User: How does this starting nanobody sit on its target, a bacterial 8-oxo-dGTP diphosphatase?

Target: MKKVEVVAAILMHNDEILCAQRAENKLEYISKKFEFPGGKIEAGETHQEALKRELQEELDINPEINELYLTVVHQYPDFELTMHSFVCKMPNRKITLKEHISYVWLKKEDFLELDWAAADLPIVYKMMQDE

Nanobody: QVQLVESGGGLVQAGGSLRLSCAASGSIYEILSMGWYRQAPGKQREVVATSTSGGRHSYADSVKGRFTISRDNDKNTVDLQMNNLKPEDTADYYCRAIIKTDSTQWELYWGQGTQVTVSS

Co-folded model of the target and the binder:
Amino acid sequence: MKKVEVVAAILMHNDEILCAQRAENKLEYISKKFEFPGGKIEAGETHQEALKRELQEELDINPEINELYLTVVHQYPDFELTMHSFVCKMPNRKITLKEHISYVWLKKEDFLELDWAAADLPIVYKMMQDE
Amino acid sequence: QVQLVESGGGLVQAGGSLRLSCAASGSIYEILSMGWYRQAPGKQREVVATSTSGGRHSYADSVKGRFTISRDNDKNTVDLQMNNLKPEDTADYYCRAIIKTDSTQWELYWGQGTQVTVSS
Repeated sequence: MKKVEVVAAILMHNDEILCAQRAENKLEYISKKFEFPGGKIEAGETHQEALKRELQEELDINPEINELYLTVVHQYPDFELTMHSFVCKMPNRKITLKEHISYVWLKKEDFLELDWAAADLPIVYKMMQDE
Repeated sequence: QVQLVESGGGLVQAGGSLRLSCAASGSIYEILSMGWYRQAPGKQREVVATSTSGGRHSYADSVKGRFTISRDNDKNTVDLQMNNLKPEDTADYYCRAIIKTDSTQWELYWGQGTQVTVSS
């Protein structure tokens, strides 16, 4: 079974979280779904190094990477995904989309209005339950 | 500029019905979702019902079976049919929508609210 390890950012400004929409993809289970931004860990990178690189590449931002929030192991049809999510506090909501097609800053109580990628749902549910 | 305008509030006896309507107007590129929230005196604002452009509806447990949300994408309206009203449904009801006014960023918009009073 193919295994993929990724990092993801819970980008927070005040009580709002950045939710980014993926572009169209032939894999329907991720096509145009909302997600927490991030990407694959490359050889020799720490989690923090990988996440800083991905955030610069995808959103043109360089926030401090704070604590690990949740690690998700999810079985997609074609591969197993391990995703390490980190809280990243932002000084403002300024971003530049380089890969995603749209985004929204939402409070956690509004998360279920979005179609989330399946691997991101455990993070969504945990945030909605946490204070 | 985007505006949400509610209508249909008022005074009704317990067991009665009301229909709320909300219309979105202005510079609208796309609407992701529209919905209804309410706030009773001394209480926190709570979600009542939401409807996405794909037709997914969601309801608070306290209103399931009594309230029905419907959406008209051609008119950019969302309605809330409220049946079998109870005194605890008394609140200010607010329309809220998630709307893009350009191609990339969604924003939340709120209406001014409409009062519903259910007398016993």

Reply: Nothing here is measured in a lab; structures and outcomes alike are computer predictions. Numbering runs sequentially along each chain, without an antibody scheme.

The binder's CDR3 lies along a target strand, with Thr104 and Trp106 making backbone hydrogen bonds to target Tyr103. Binder Ser33, Tyr37 and Arg96 converge on Glu113 in a target helix, the latter two also reaching Asp110. Binder Arg56 forms a salt bridge with target Asp115.

User: In CDR3, Ile98 packs against target Glu113. Is predicted binding worse or better with Ile98→Thr?

Reply: Worse. Threonine hydrogen-bonds to Glu113, but that apparently doesn't repay the lost nonpolar packing. The starting design remains the parent, the best so far.

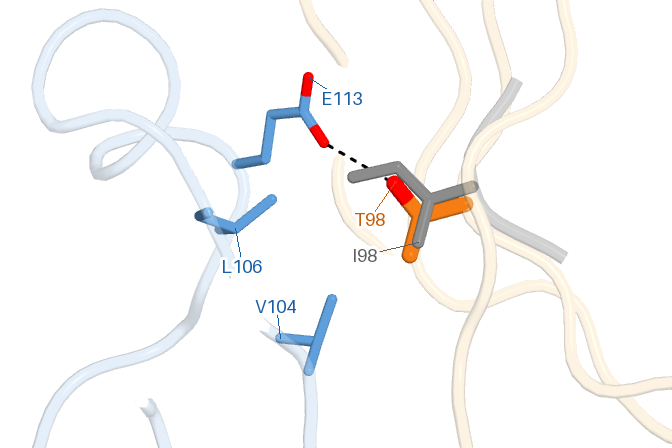
Ile98→Thr beside target Val104, Leu106 and Glu113, with the old side chain gray, the new one orange and the target blue. Dashes in these pictures mark polar contacts in a single prediction; the discussion ignores those that don't recur across predictions.

User: Gln105 in CDR3 hydrogen-bonds to target Tyr103 and rests against it. Is Gln105→Glu an improvement?

Reply: Yes, a predicted improvement, and this mutant becomes the parent. Glutamate keeps both contacts, while binder Trp106 gains packing on target Ser102. The negative charge may suit the nearby target Arg93.

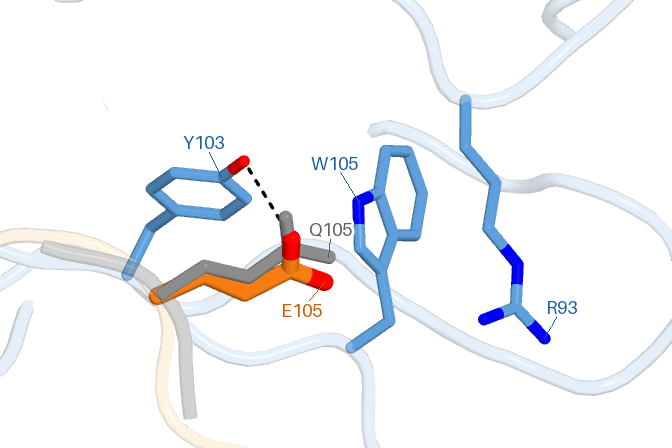
Gln105→Glu with target Arg93, Tyr103 and Trp105.

User: Leu108 in CDR3 leans on target Leu106. Will Leu108→Tyr let the binder engage more strongly?

Reply: No, about as strongly in the model, so the parent stays. Tyrosine keeps that contact and hydrogen-bonds to target Asp110 and the Lys107 backbone. Binder Leu32 and Ile98 lose packing, however, perhaps cancelling the gain.

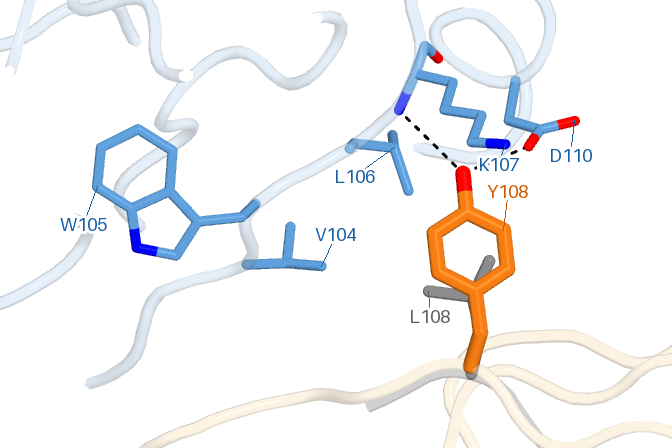
Leu108→Tyr with target Val104, Trp105, Leu106, Lys107 and Asp110.

User: Ser33 in CDR1 hydrogen-bonds and packs with target Glu113, which Thr52 in CDR2 only grazes. Is complex formation favoured or disfavoured by Ser33→His/Thr52→Glu?

Reply: Strongly disfavoured, by prediction. Histidine bonds to the Glu113 backbone, and the new glutamate finds no lasting partner. Crowding or repulsion from this acidic patch could be responsible, but the two swaps can't be separated.

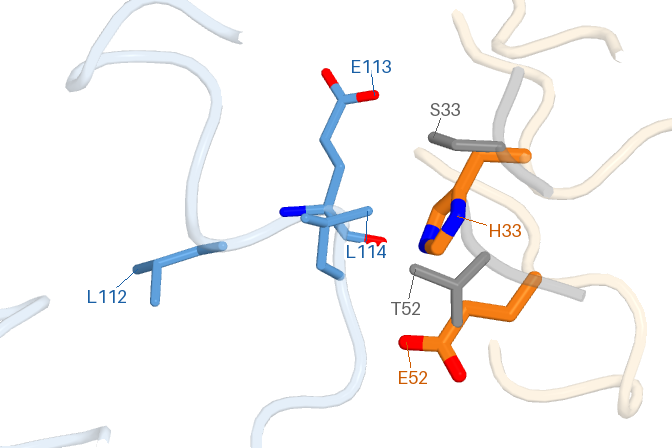
Ser33→His/Thr52→Glu near target Leu112, Glu113 and Leu114.

User: Trp106 in CDR3 packs on target Phe34, Ser102, Tyr103 and Val104, and hydrogen-bonds to Ser102 and the Tyr103 backbone. Should Trp106→Phe be avoided?

Reply: No, it boosts predicted binding and joins Glu105 in the parent. Phenylalanine keeps the backbone bond and the packing on Phe34, Ser102 and Val104. It cannot hydrogen-bond to Ser102, but binder Lys100 now does. The smaller ring may simply fit better.

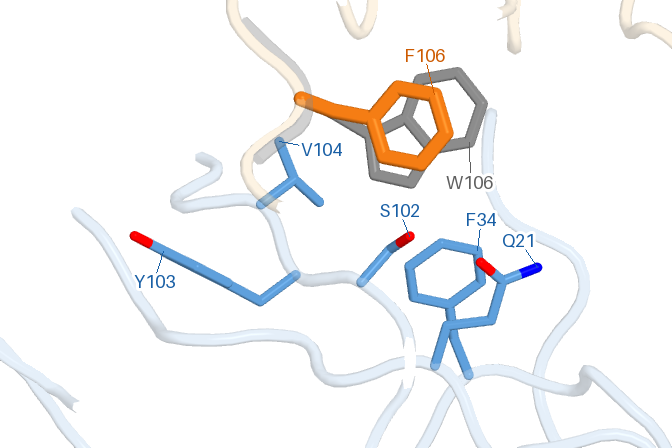
Trp106→Phe among target Gln21, Phe34, Ser102, Tyr103 and Val104.

User: Leu32 in CDR1 touches target Phe34 and Leu114. Assess whether Leu32→Ile damages binding.

Reply: It doesn't; predicted binding is stable, and the parent stands. Isoleucine loses Leu114 but keeps Phe34, which seems to be enough hydrophobic contact.

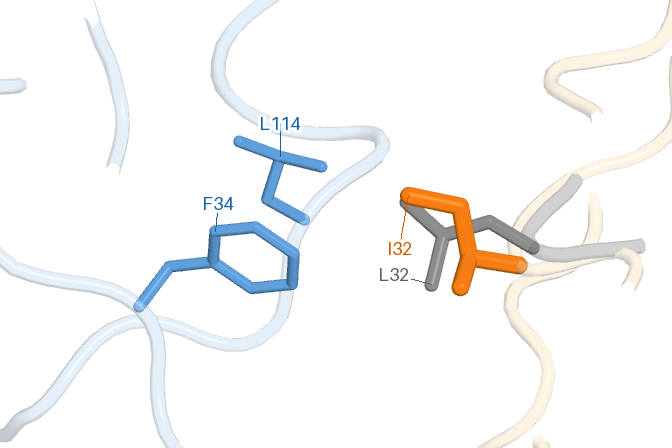
Leu32→Ile against target Phe34 and Leu114.

User: Gly54 in CDR2 has no consistent contact with the target. Is binding worse or better with Gly54→Ile?

Reply: Neither; the prediction is about unchanged. Isoleucine packs on target Asp115, while binder Arg56 loses its salt bridge there, plausibly an even trade.

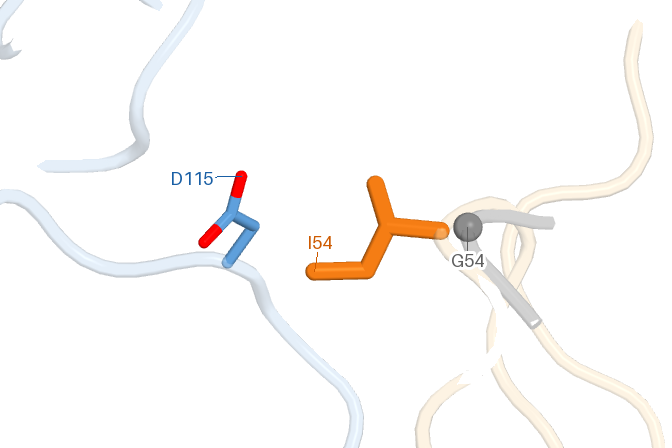
Gly54→Ile beside target Asp115.

User: Ser33 bonds to target Glu113, and Arg96 in CDR3 forms salt bridges with Asp110 and Glu113. Does Ser33→Leu/Arg96→Leu improve binding?

Reply: No, it is a large predicted regression, and the binder can no longer be placed reliably. Leucines offer those carboxylates neither charge nor hydrogen bonds, a likely cause, though each swap's share is unknown.

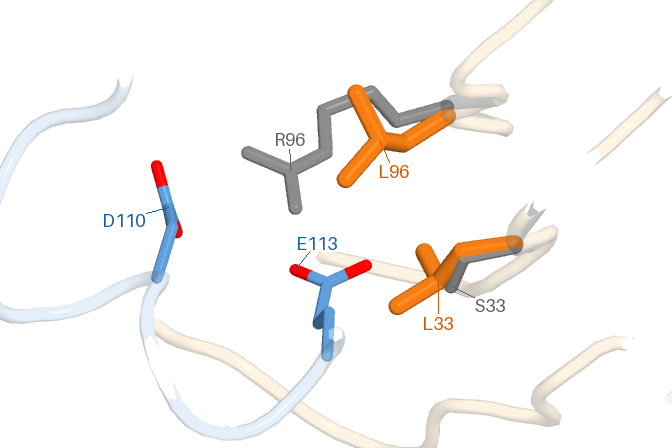
Ser33→Leu/Arg96→Leu, overlaid on the parent's pose, with target Asp110 and Glu113.

User: Arg56 in CDR2 pairs with target Asp115 and bonds to the Leu112 and Leu114 backbone. Thr104 packs on target Leu97 and Tyr103, alongside its backbone bond. Will Arg56→Asn/Thr104→Ala strengthen engagement?

Reply: No, the modelled strength is about the same, so neither is kept. Asparagine makes only a hydrogen bond to Asp115. Alanine loses Leu97 but retains both Tyr103 contacts. The lost contacts look dispensable, unless the swaps offset each other.

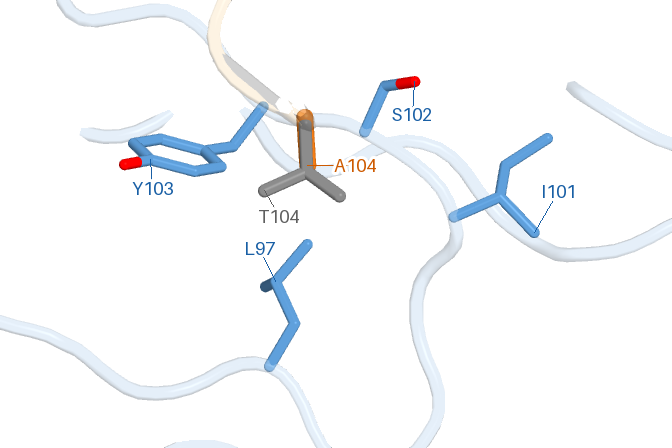
Thr104→Ala with target Leu97, Ile101, Ser102 and Tyr103.

User: Back to Ser33 and its hydrogen bond to target Glu113. Does Ser33→Arg favour or disfavour the complex?

Reply: It disfavours the predicted complex. Arginine does form a salt bridge with Glu113, but binder Leu32, Thr52 and Arg56 each lose a contact. Its bulk probably unsettles its neighbours despite the complementary charge.

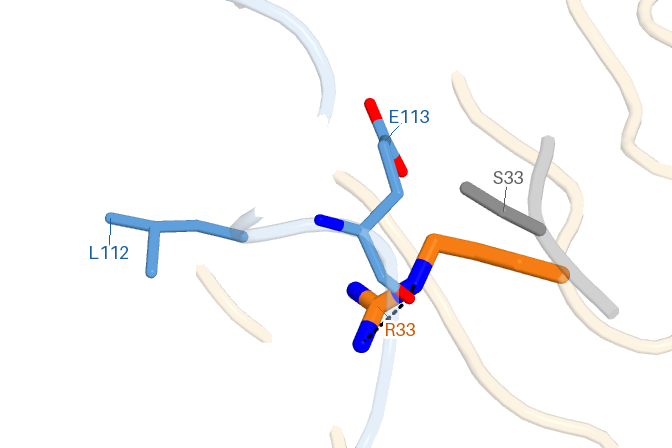
Ser33→Arg with target Leu112 and Glu113.

User: Leu108 now only brushes target Val104, Trp105, Leu106 and Asp110. Should Leu108→Asn be avoided?

Reply: Yes, predicted binding drops sharply. Asparagine still skims Trp105 and Leu106, and such faint contacts don't explain the size of the loss. Since tyrosine is tolerated, this position may need hydrophobic bulk, perhaps to support the loop.

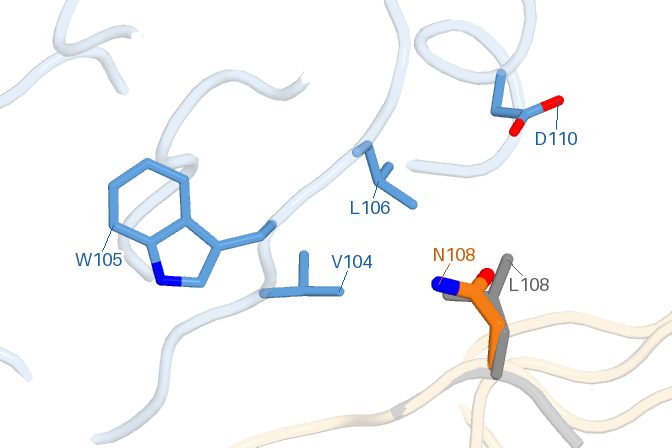
Leu108→Asn near target Val104, Trp105, Leu106 and Asp110.

User: Assess whether Ser33→Tyr, replacing the serine bonded to target Glu113, damages binding.

Reply: It does; predicted binding suffers. Tyrosine packs on Glu113 without the hydrogen bond, and binder Thr52 shifts its contact from Glu113 to Asp115. Taken with arginine, this suggests that the spot suits a small polar side chain.

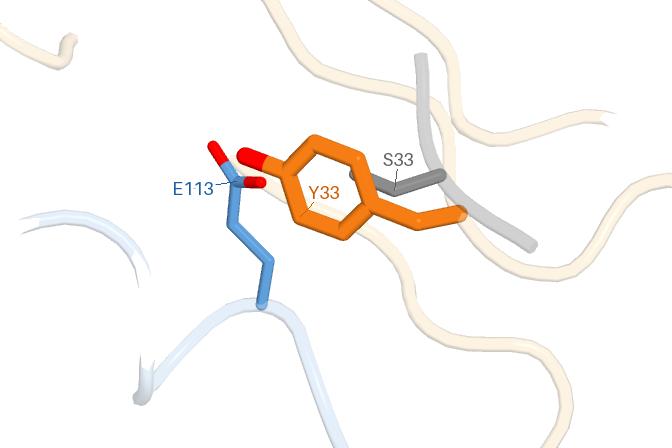
Ser33→Tyr against target Glu113.

User: In CDR3, Ser103 makes no regular target contact, while Thr104 packs on target Leu97 and Tyr103 and bonds to the latter's backbone. Is binding worse or better with Ser103→Thr/Thr104→Pro?

Reply: Better, as predicted for the pair, and both enter the parent. The contacts are unchanged, so they don't explain it. Proline may stiffen the loop in its bound shape, but neither swap can be credited alone.

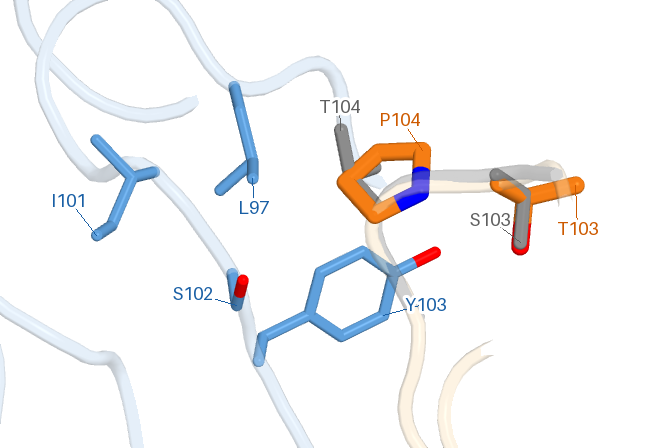
Ser103→Thr/Thr104→Pro near target Leu97, Ile101, Ser102 and Tyr103.

User: Leu32 packs on target Phe34 and Leu114, and Ser53 in CDR2 grazes Asp115. Is Leu32→Ile/Ser53→Asn an improvement?

Reply: No; computed binding is neither better nor worse. Isoleucine keeps only Phe34, and asparagine stays on the fringe of Asp115. Binder Thr52 and the Gly54 backbone gain hydrogen bonds to Asp115, with no net benefit.

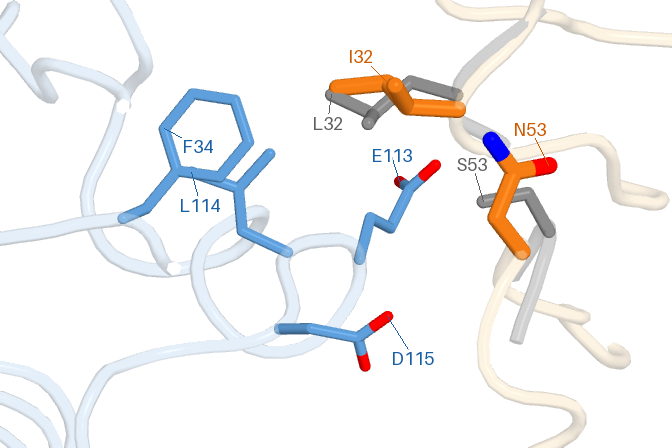
Leu32→Ile/Ser53→Asn with target Phe34, Glu113, Leu114 and Asp115.

User: In this parent, Gly54 makes glancing contact with target Asp115. Will Gly54→Ile now let it engage more strongly?

Reply: No, about as strongly, by prediction. Packing on Asp115 again comes at the expense of the Arg56 salt bridge, suggesting the two binder side chains compete for it.

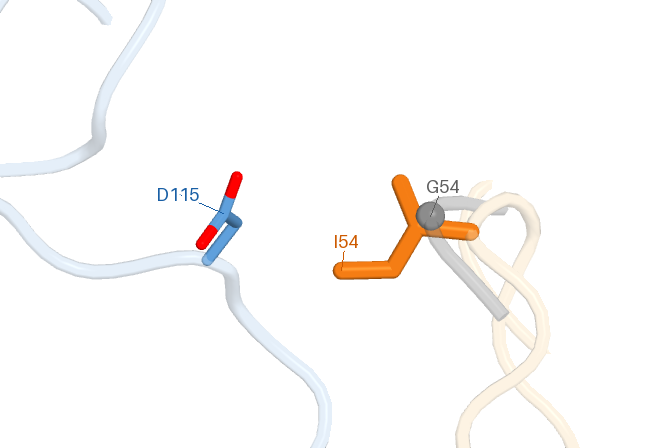
Gly54→Ile next to target Asp115.

User: Leu32 rests on target Phe34 and Leu114, while Leu108 lightly touches Val104, Leu106 and Asp110. Is complex formation favoured by Leu32→Ile/Leu108→Ile?

Reply: It is essentially unaffected in the model. Ile32 holds both partners, and Ile108 still brushes Leu106 and Asp110. Both swaps preserve size and hydrophobicity, which probably explains the tolerance.

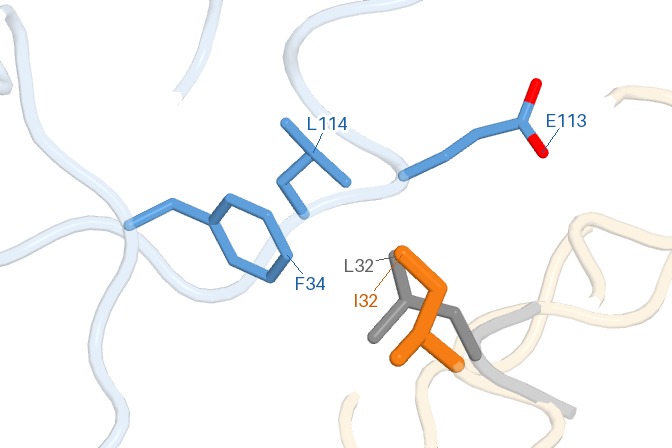
Leu32→Ile with target Phe34, Glu113 and Leu114.

User: Should Leu32→Ile alone be avoided in this parent, where leucine contacts target Phe34 and Leu114?

Reply: Not necessarily; it's predicted to be neutral, and the parent stays. Isoleucine keeps Phe34 and loses Leu114. Binder Thr52 and Gly54 again bond to target Asp115, possibly compensating.

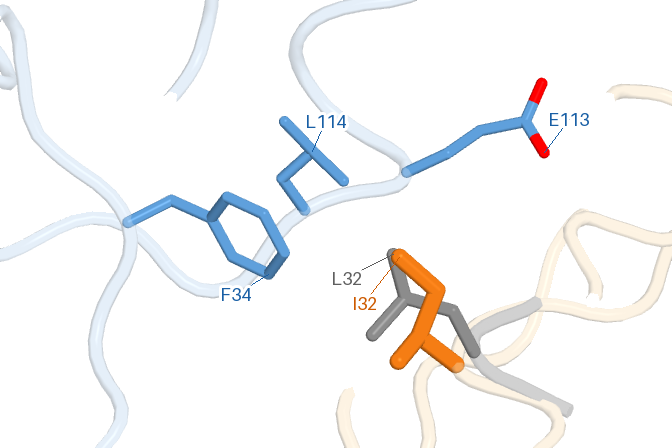
Leu32→Ile near target Phe34, Glu113 and Leu114.

User: Which design comes out best?

Reply: The one carrying Ser103→Thr/Thr104→Pro/Gln105→Glu/Trp106→Phe, all in CDR3. It is predicted to bind far better than the start, with a confidently modelled interface in which binder Glu105 forms a salt bridge with target Arg93.

Final design: QVQLVESGGGLVQAGGSLRLSCAASGSIYEILSMGWYRQAPGKQREVVATSTSGGRHSYADSVKGRFTISRDNDKNTVDLQMNNLKPEDTADYYCRAIIKTDTPEFELYWGQGTQVTVSS

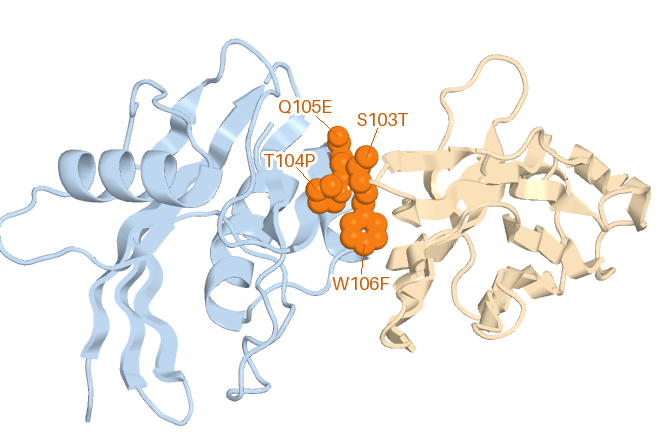
The whole final complex, with the target pale blue, the binder pale orange and the changed side chains as orange spheres.

User: So what does this target want from a binder?

Reply: The predictions favour a grip on two patches. Along the target strand around Tyr103, they favour backbone pairing through binder positions 104 and 106, with the Thr103/Pro104 pair, an acidic Glu105 facing target Arg93, and phenylalanine over tryptophan at 106.

At target Asp110 and Glu113, they favour keeping the binder's positive Arg96, small polar Ser33 and nonpolar Ile98, with Tyr37 also bonding to Glu113. Binder position 32 accepts leucine or isoleucine against target Phe34, and 108 appears to need hydrophobic bulk. Extra contacts around target Asp115 bring no predicted gain.

They argue against bulky residues at binder position 33, small polar ones at 98 or 108, and stripping the polar partners from Glu113. A new hydrogen bond or salt bridge may not pay if it costs the packing around it.